A single helix tyrosine is the most distinctive feature of this site: the starting binder touches it from two of its three loops. It belongs to a methylated-DNA-[protein]-cysteine S-methyltransferase DNA binding domain-containing protein from Actinomycetes, and the binder is a nanobody. Structures and outcomes alike are computed, not measured: each change in binding is a structure prediction model's judgement of the variant's interface.

Target sequence: MADALPPLVEAVLDVVEAIPPGRVMSYGQIGELVGVGPRRVGNVMSTYGALMPWWRVVRADGRLATGHEQRALQHLQSERTALVSGGFRVDMALARHIPA
Starting binder sequence: QVQLVESGGGSVQAGGSLRLSCAASGRTDGINLVAWFRQAPGKERENVAVIFLDSGKAYYAESVKGRFTISRDNAKNTVYLQMNSLKPEDTAVYYCAAIDVAKNLEYGLGGAAYWGQGTQVTVSS

Structure prediction before any mutation:
């Protein structure tokens, strides 16, 4: 597991790349798919996520990527992602992506 | 401990091609990812492409998908960026960065990335 750090990063990036516009996944969802906790997914995203649709990765309660909320909101609005008004928050009931 | 030298930059007409090289020397053990970045005047540096050296898996910014290809030759400790269908918007200084993924995840950015000096790419219309 620990000796597979580059494959772990690749796995996280592959999951994120496949999230469709208008949909999101939580750090925890991604972590369950790749076998790590949500904090490790967050570290991978903050470090390597720039080429990916990083705005589509949100907290479990729908809150947007910390420190990037305004930029993430612009992307999500352009993709017509379901949002909860007033709070920089995705409506997870409507927008959560469940990979096949 | 790792020295990176970019080469292959220059001037080209729109629609043309260039191939950049990033040659690594020194202690390259532990380096498992190479990235290309670019920075145009007055703009922030942006990630263009990354390649994982062991798997050869590559990822691209949306703005260059289908036009740029990153590749590696591990025997020569060299990574390439083939840039086709160049546009004036691609004009920038291009930098390569070599990254130790394990240290980068443990210590964060900066502490585990080595940068080249950059090579200028100019695309005229």

Numbering runs sequentially along each chain and follows no antibody scheme. The tyrosine is target Tyr48, and in the starting design it meets binder Leu33 in CDR1 and Val101, Asn104 and Leu105 in CDR3. Beside it lies a greasy patch, target Leu5, Pro6 and Val9, which receives CDR2 Phe52 among others. Farther along is an acidic stretch, target Glu10, Asp14 and Glu17, faced by binder Ser55, Lys57, Tyr59 and Lys65. The starting design is the first parent sequence, and each trial is compared with the parent of the moment.

Trial 1 combines leucine 33 to tyrosine, leucine 105 to proline and leucine 109 to valine. For this trio, predicted binding to the target is far lower. Tyr33 still rests on target Tyr48, but Pro105 keeps no steady contact where Leu105 had touched target Asn43, Val44 and Tyr48. Val109 reaches Asn43, the pose shifts, and Asn104 loses its packing against Tyr48. The loss of Leu105's greasy contact probably contributes.

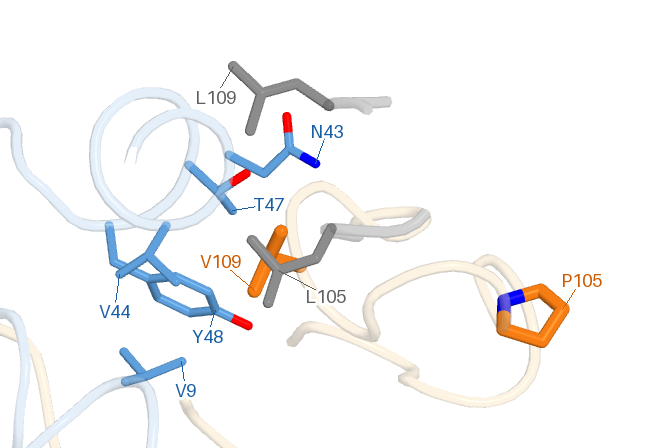
Leucine 105 to proline and leucine 109 to valine, with the old binder laid onto the new pose: old side chains gray, new ones orange, and target Val9, Asn43, Val44, Thr47 and Tyr48 blue. In every panel, a dashed line is a polar contact in that particular model; the text follows the consensus of the predictions, so the two can differ.

Trial 2 pairs valine 101 to tyrosine with leucine 105 to glutamine, both in CDR3. Should the binder carry both, its affinity for the target is predicted to fall. Val101 had touched target Leu5 and Tyr48; Tyr101 meets Pro6 instead. Gln105 leaves its former partners and only grazes Ala2. The pose shifts here too, and a new hydrogen bond from the backbone of Leu109 to Thr47 does not make up the difference. A polar glutamine is likely a poor substitute for leucine on this surface.

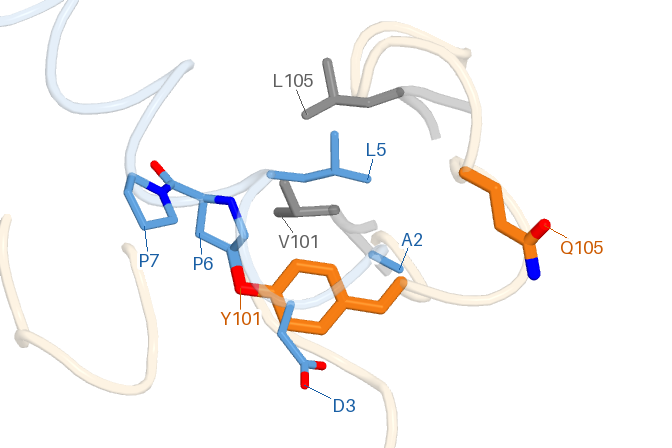
Valine 101 to tyrosine and leucine 105 to glutamine, with the old binder laid onto the new pose, near target Ala2, Asp3, Leu5, Pro6 and Pro7.

Trial 3 pairs leucine 33 to tyrosine with leucine 105 to isoleucine. In the modelled complex, the pair renders the binder less sticky toward the target. Tyr33 again sits against target Tyr48. Ile105 stays greasy but trades Asn43 and Tyr48 for Leu5, Val9 and Arg40, keeping Val44. Elsewhere, Tyr59 loses its hydrogen bond to the backbone of Glu10. The different shape of isoleucine may matter, though the two substitutions cannot be separated.

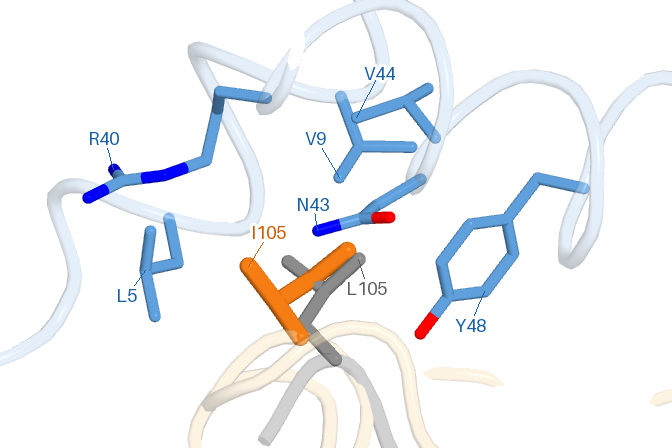
Leucine 105 to isoleucine, near target Leu5, Val9, Arg40, Asn43, Val44 and Tyr48.

Trial 4 pairs tyrosine 59 to proline, in CDR2, with asparagine 104 to serine, in CDR3. For this pair, predicted binding to the target is higher, and both substitutions enter the parent sequence. The contacts do not explain the gain. Tyr59 had hydrogen bonds to Asp14 and the backbone of Glu10, while Pro59 touches only Leu51. Ser104 keeps the hydrogen bond to target Tyr48, and Lys65 loses its salt bridge with Glu17.

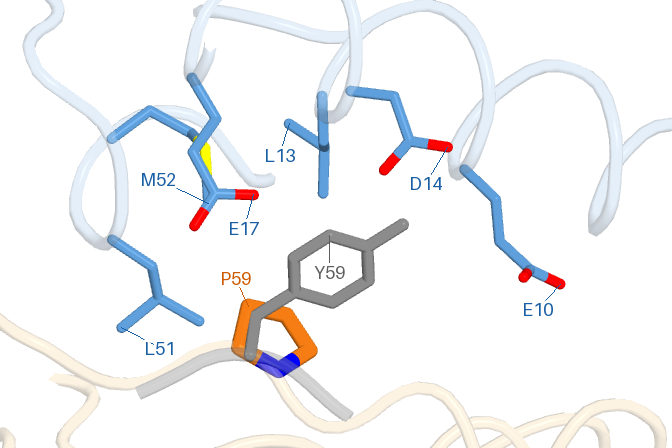
Tyrosine 59 to proline, near target Glu10, Leu13, Asp14, Glu17, Leu51 and Met52.

Trial 5 pairs serine 55 to glutamate with leucine 105 to phenylalanine. Should the binder carry both, its affinity for the target is predicted to fall steeply. In the parent, Ser55 hydrogen-bonds to target Glu10, and Leu105 touches Leu5, Val9, Asn43, Val44 and Tyr48. The model finds no placement for the variant that can be trusted, so no new contacts can be read. Glutamate facing Glu10 would set two negative charges against each other, a plausible part of the loss.

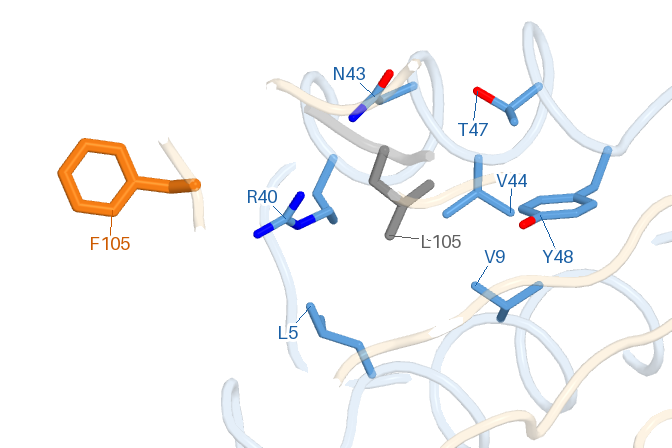
Leucine 105 to phenylalanine, with the variant laid onto the earlier design's pose, near target Leu5, Val9, Arg40, Asn43, Val44, Thr47 and Tyr48.

Trial 6 pairs leucine 33 to methionine with phenylalanine 52 to leucine. In the modelled complex, the pair renders the binder less sticky toward the target. Met33 holds the same contact with target Tyr48 that Leu33 had. Leu52 keeps Glu10 but loses Val9, and Lys57 picks up Leu13. The smaller, non-aromatic leucine probably covers less of the greasy patch than phenylalanine does.

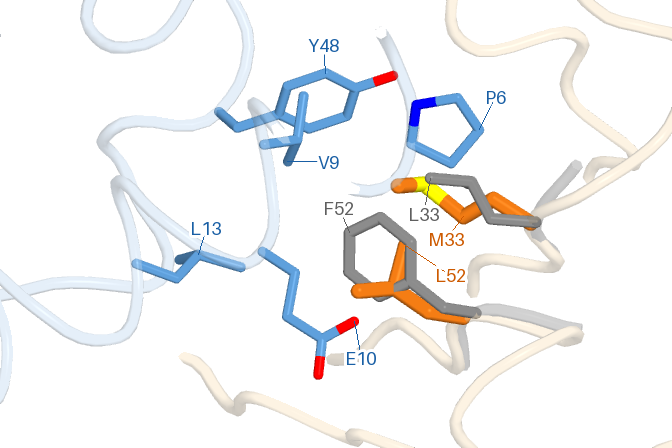
Phenylalanine 52 to leucine and leucine 33 to methionine, near target Pro6, Val9, Glu10, Leu13 and Tyr48.

Trial 7 pairs phenylalanine 52 to arginine with serine 104 to alanine. For this pair, predicted binding to the target is far lower. Phe52 had lain against target Val9 and Glu10, and Ser104 had hydrogen-bonded to Tyr48. The variant's pose is too uncertain to interpret. Alanine's side chain cannot make that hydrogen bond, and arginine, though opposite in charge to Glu10, gives up phenylalanine's greasy surface; either could contribute.

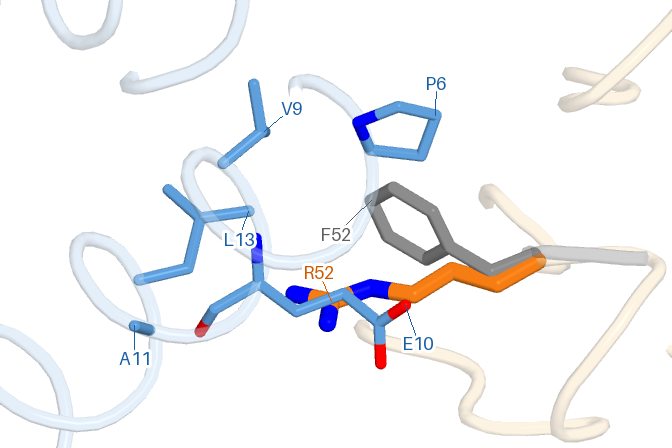
Phenylalanine 52 to arginine, with the variant laid onto the earlier design's pose, near target Pro6, Val9, Glu10, Ala11 and Leu13.

Trial 8 pairs leucine 33 to tyrosine with phenylalanine 52 to lysine. Should the binder carry both, its affinity for the target is predicted to drop by a large margin. The parent's Leu33 touches target Tyr48, and its Phe52 touches Val9 and Glu10; the model offers no reliable contacts for their replacements. As with arginine, a positive charge near Glu10 seems not to repay the loss of a greasy ring.

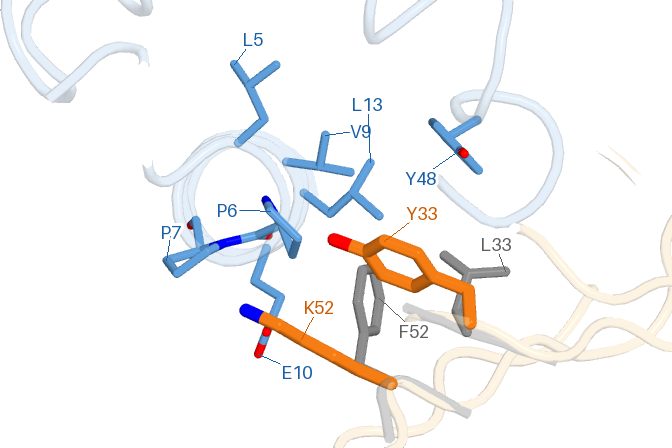
Phenylalanine 52 to lysine and leucine 33 to tyrosine, with the variant laid onto the earlier design's pose, near target Leu5, Pro6, Pro7, Val9, Glu10, Leu13 and Tyr48.

Trial 9 combines phenylalanine 52 to glutamine, serine 55 to valine and leucine 105 to glutamine. In the modelled complex, the trio renders the binder far less sticky toward the target. Two greasy side chains become polar, while valine's side chain cannot replace Ser55's hydrogen bond to target Glu10. These swaps run against the parent's contacts at all three positions, but without a dependable pose the damage cannot be divided among them.

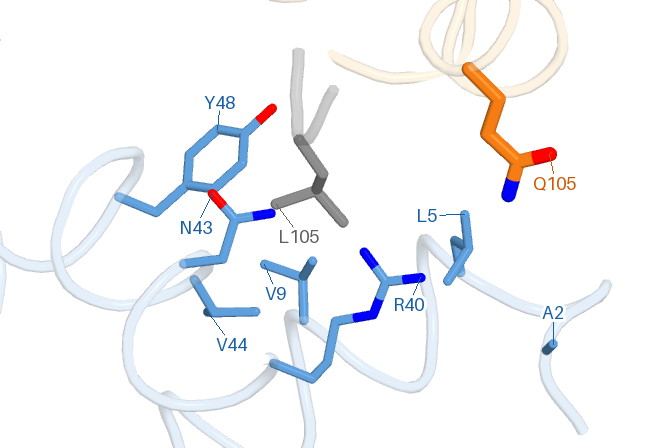
Leucine 105 to glutamine, with the variant laid onto the earlier design's pose, near target Ala2, Leu5, Val9, Arg40, Asn43, Val44 and Tyr48.

Trial 10 pairs asparagine 32 to isoleucine, in CDR1, with phenylalanine 52 to arginine. For this pair, predicted binding to the target is far lower. Asn32 had touched target Pro6, and Phe52 had touched Val9 and Glu10; neither replacement is placed with confidence. Losing Phe52's greasy contact is again a likely factor, while the effect of isoleucine stays unknown.

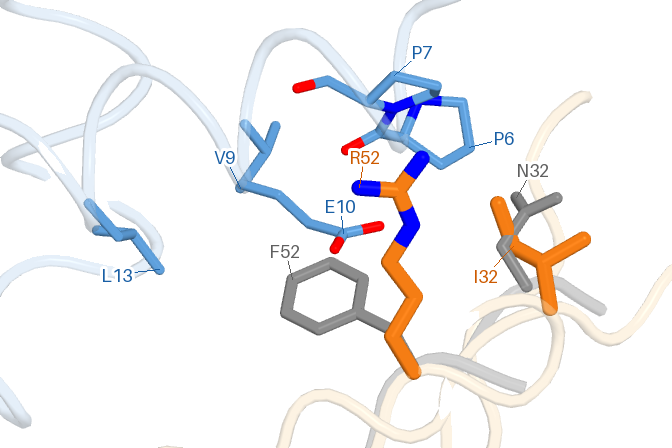
Phenylalanine 52 to arginine and asparagine 32 to isoleucine, with the variant laid onto the earlier design's pose, near target Pro6, Pro7, Val9, Glu10 and Leu13.

Trial 11 pairs proline 59 to tyrosine with leucine 109 to phenylalanine. Should the binder carry both, its affinity for the target is predicted to rise, and the pair joins the parent sequence. Tyr59 regains hydrogen bonds to target Asp14 and the backbone of Glu10, plus contact with Leu13. Phe109 keeps Leu109's contacts with Thr47 and Tyr48, and Phe52 regains Pro6. The restored hydrogen bonds plausibly help, though Phe109 may share the credit.

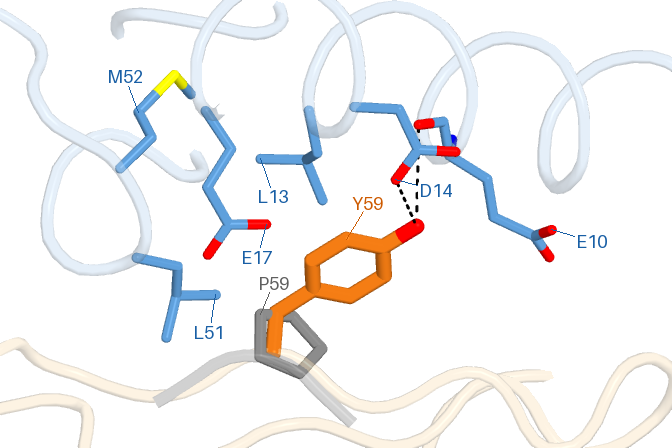
Proline 59 to tyrosine, near target Glu10, Leu13, Asp14, Glu17, Leu51 and Met52.

Trial 12 pairs lysine 57 to arginine with leucine 105 to tryptophan. In the modelled complex, the pair renders the binder less sticky toward the target. Arg57 holds the salt bridge with target Asp14 and adds one with Glu17. Trp105 keeps Leu5 and Val44 but exchanges Val9 and Tyr48 for Leu8 and Arg40. Since the charge contacts survive, tryptophan's bulk may be the poorer fit, but this is uncertain.

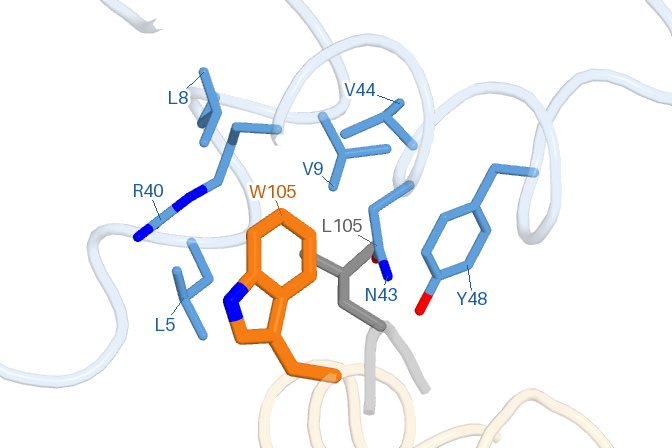
Leucine 105 to tryptophan, near target Leu5, Leu8, Val9, Arg40, Asn43, Val44 and Tyr48.

Trial 13 pairs phenylalanine 52 to tyrosine with alanine 102 to methionine. For this pair, predicted binding to the target is far lower. Phe52 had touched target Pro6, Val9, Glu10 and Leu13, whereas Ala102 had only a marginal contact with Leu5. The variant has no trustworthy pose. Tyrosine keeps the ring but adds a polar hydroxyl, which may suit the greasy patch less well; methionine could equally be at fault.

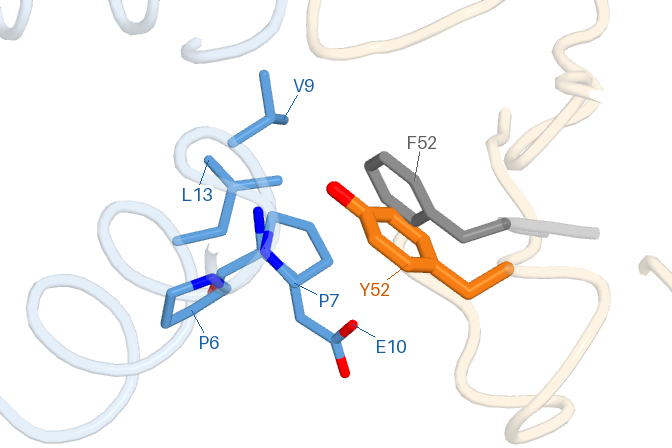
Phenylalanine 52 to tyrosine, near target Pro6, Pro7, Val9, Glu10 and Leu13.

Trial 14 combines asparagine 32 to aspartate, leucine 33 to glutamate and glycine 108 to serine. Should the binder carry all three, its affinity for the target is predicted to rise, and all three are carried forward. Asp32 still touches target Pro6, and Ser108 remains at the edge of Thr47. Glu33 keeps Leu33's contact with Tyr48 and adds a hydrogen bond to it, the likeliest source of the gain, though no variant isolates it.

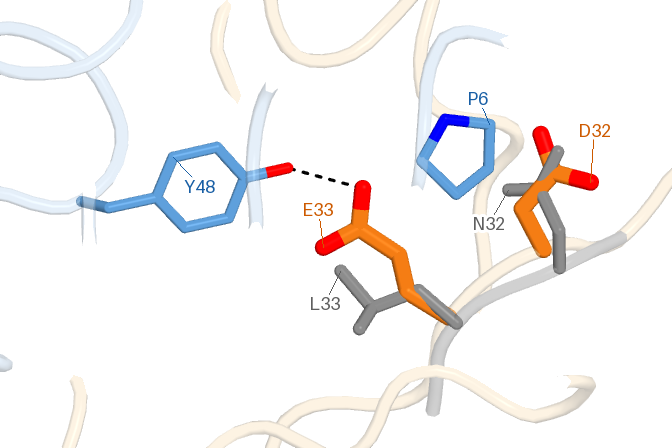
Leucine 33 to glutamate and asparagine 32 to aspartate, near target Pro6 and Tyr48.

Trial 15 pairs serine 55 to asparagine with valine 101 to leucine. In the modelled complex, the pair renders the binder far less sticky toward the target. Ser55 had hydrogen-bonded to target Glu10, and Val101 had touched Leu5 and Pro6. Both replacements keep the general character of the originals but are larger. With no pose to rely on, the contacts do not explain the size of the drop.

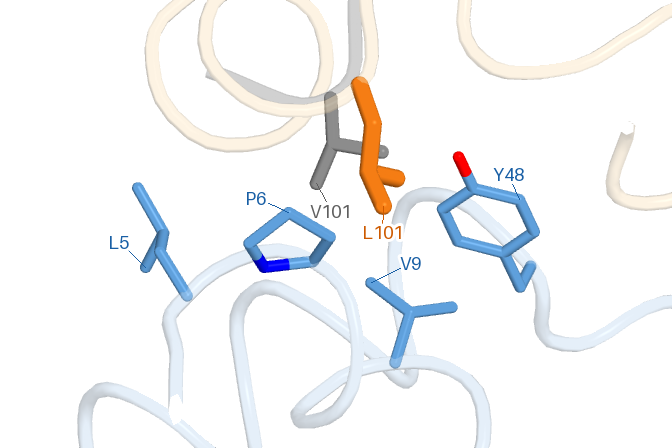
Valine 101 to leucine, near target Leu5, Pro6, Val9 and Tyr48.

Trial 16 combines aspartate 32 to asparagine, phenylalanine 52 to arginine and lysine 57 to arginine. For this trio, predicted binding to the target is far lower. In the parent, Phe52 spans target Val9, Glu10, Leu13 and Tyr48, and Lys57 pairs with Asp14. No replacement is placed dependably. Arg57 retains the positive charge, so the loss of Phe52's broad greasy contact is the more likely problem.

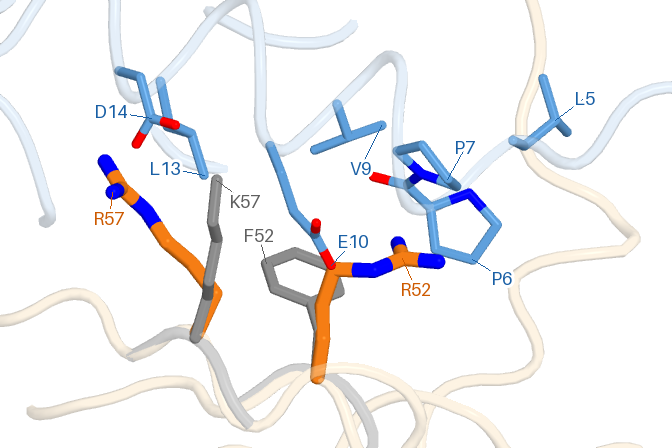
Phenylalanine 52 to arginine and lysine 57 to arginine, with the variant laid onto the earlier design's pose, near target Leu5, Pro6, Pro7, Val9, Glu10, Leu13 and Asp14.

Trial 17 pairs aspartate 32 to valine with leucine 105 to serine. Should the binder carry both, its affinity for the target is predicted to fall. Val32 still touches target Pro6, but Ser105 gives up Val9, Asn43 and Val44 for a faint contact with Leu5. Val101 loses Leu5 and Pro6, and the backbone of Ser104 loses its hydrogen bond to Thr47. Serine is probably too small and polar to replace leucine here.

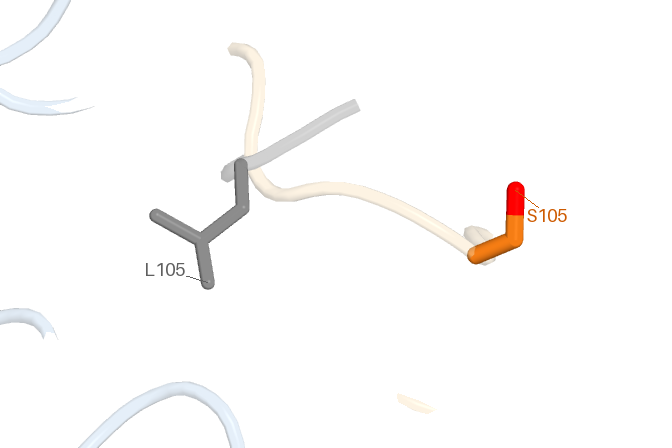
Leucine 105 to serine, with the old binder laid onto the new pose and no target residue close enough to be drawn.

The best design overall is therefore the parent sequence set in trial 14, predicted to bind far better than the starting design. It differs from the start by Asp32, Glu33, Ser104, Ser108 and Phe109.

Final binder sequence: QVQLVESGGGSVQAGGSLRLSCAASGRTDGIDEVAWFRQAPGKERENVAVIFLDSGKAYYAESVKGRFTISRDNAKNTVYLQMNSLKPEDTAVYYCAAIDVAKSLEYSFGGAAYWGQGTQVTVSS

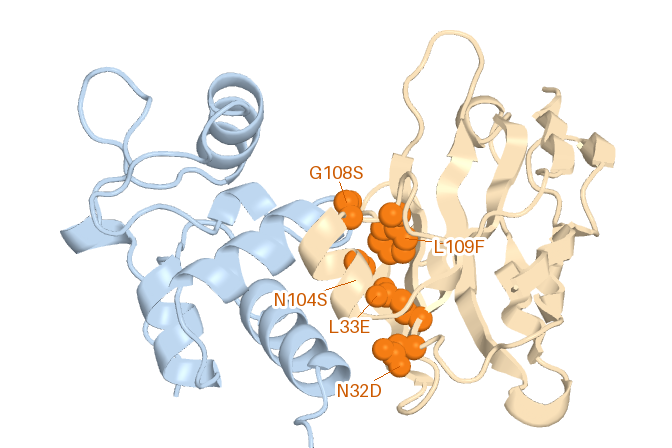
The whole final complex, with the target pale blue, the binder pale orange and the side chains that differ from the start as orange spheres.

What this target wants, as far as the predictions show, is a greasy center flanked by matched polar contacts. Every trial changes at least two residues, so these lessons describe tendencies. Position 52 favors phenylalanine against target Val9, Glu10 and Leu13: leucine, tyrosine, glutamine, lysine and arginine all appear in weaker variants. Position 105 favors leucine against Val9, Asn43 and Val44; polar, smaller, bulkier and differently shaped replacements all coincide with losses. Valine 101 also looks best left alone.

Around target Tyr48, the predictions favor a side chain at position 33 that can both touch it and hydrogen-bond, as glutamate does, with Ser104 and Phe109 alongside. Toward the acidic stretch, they favor a small hydroxyl at position 55, near Glu10, and a positive charge at 57, facing Asp14, where lysine has the better record although arginine is never tested alone. Tyrosine 59 makes well-matched hydrogen bonds there, yet its replacement by proline once accompanied a gain, so its value is less certain. What to avoid is polar or charged side chains on the greasy patch, and added negative charge opposite Glu10.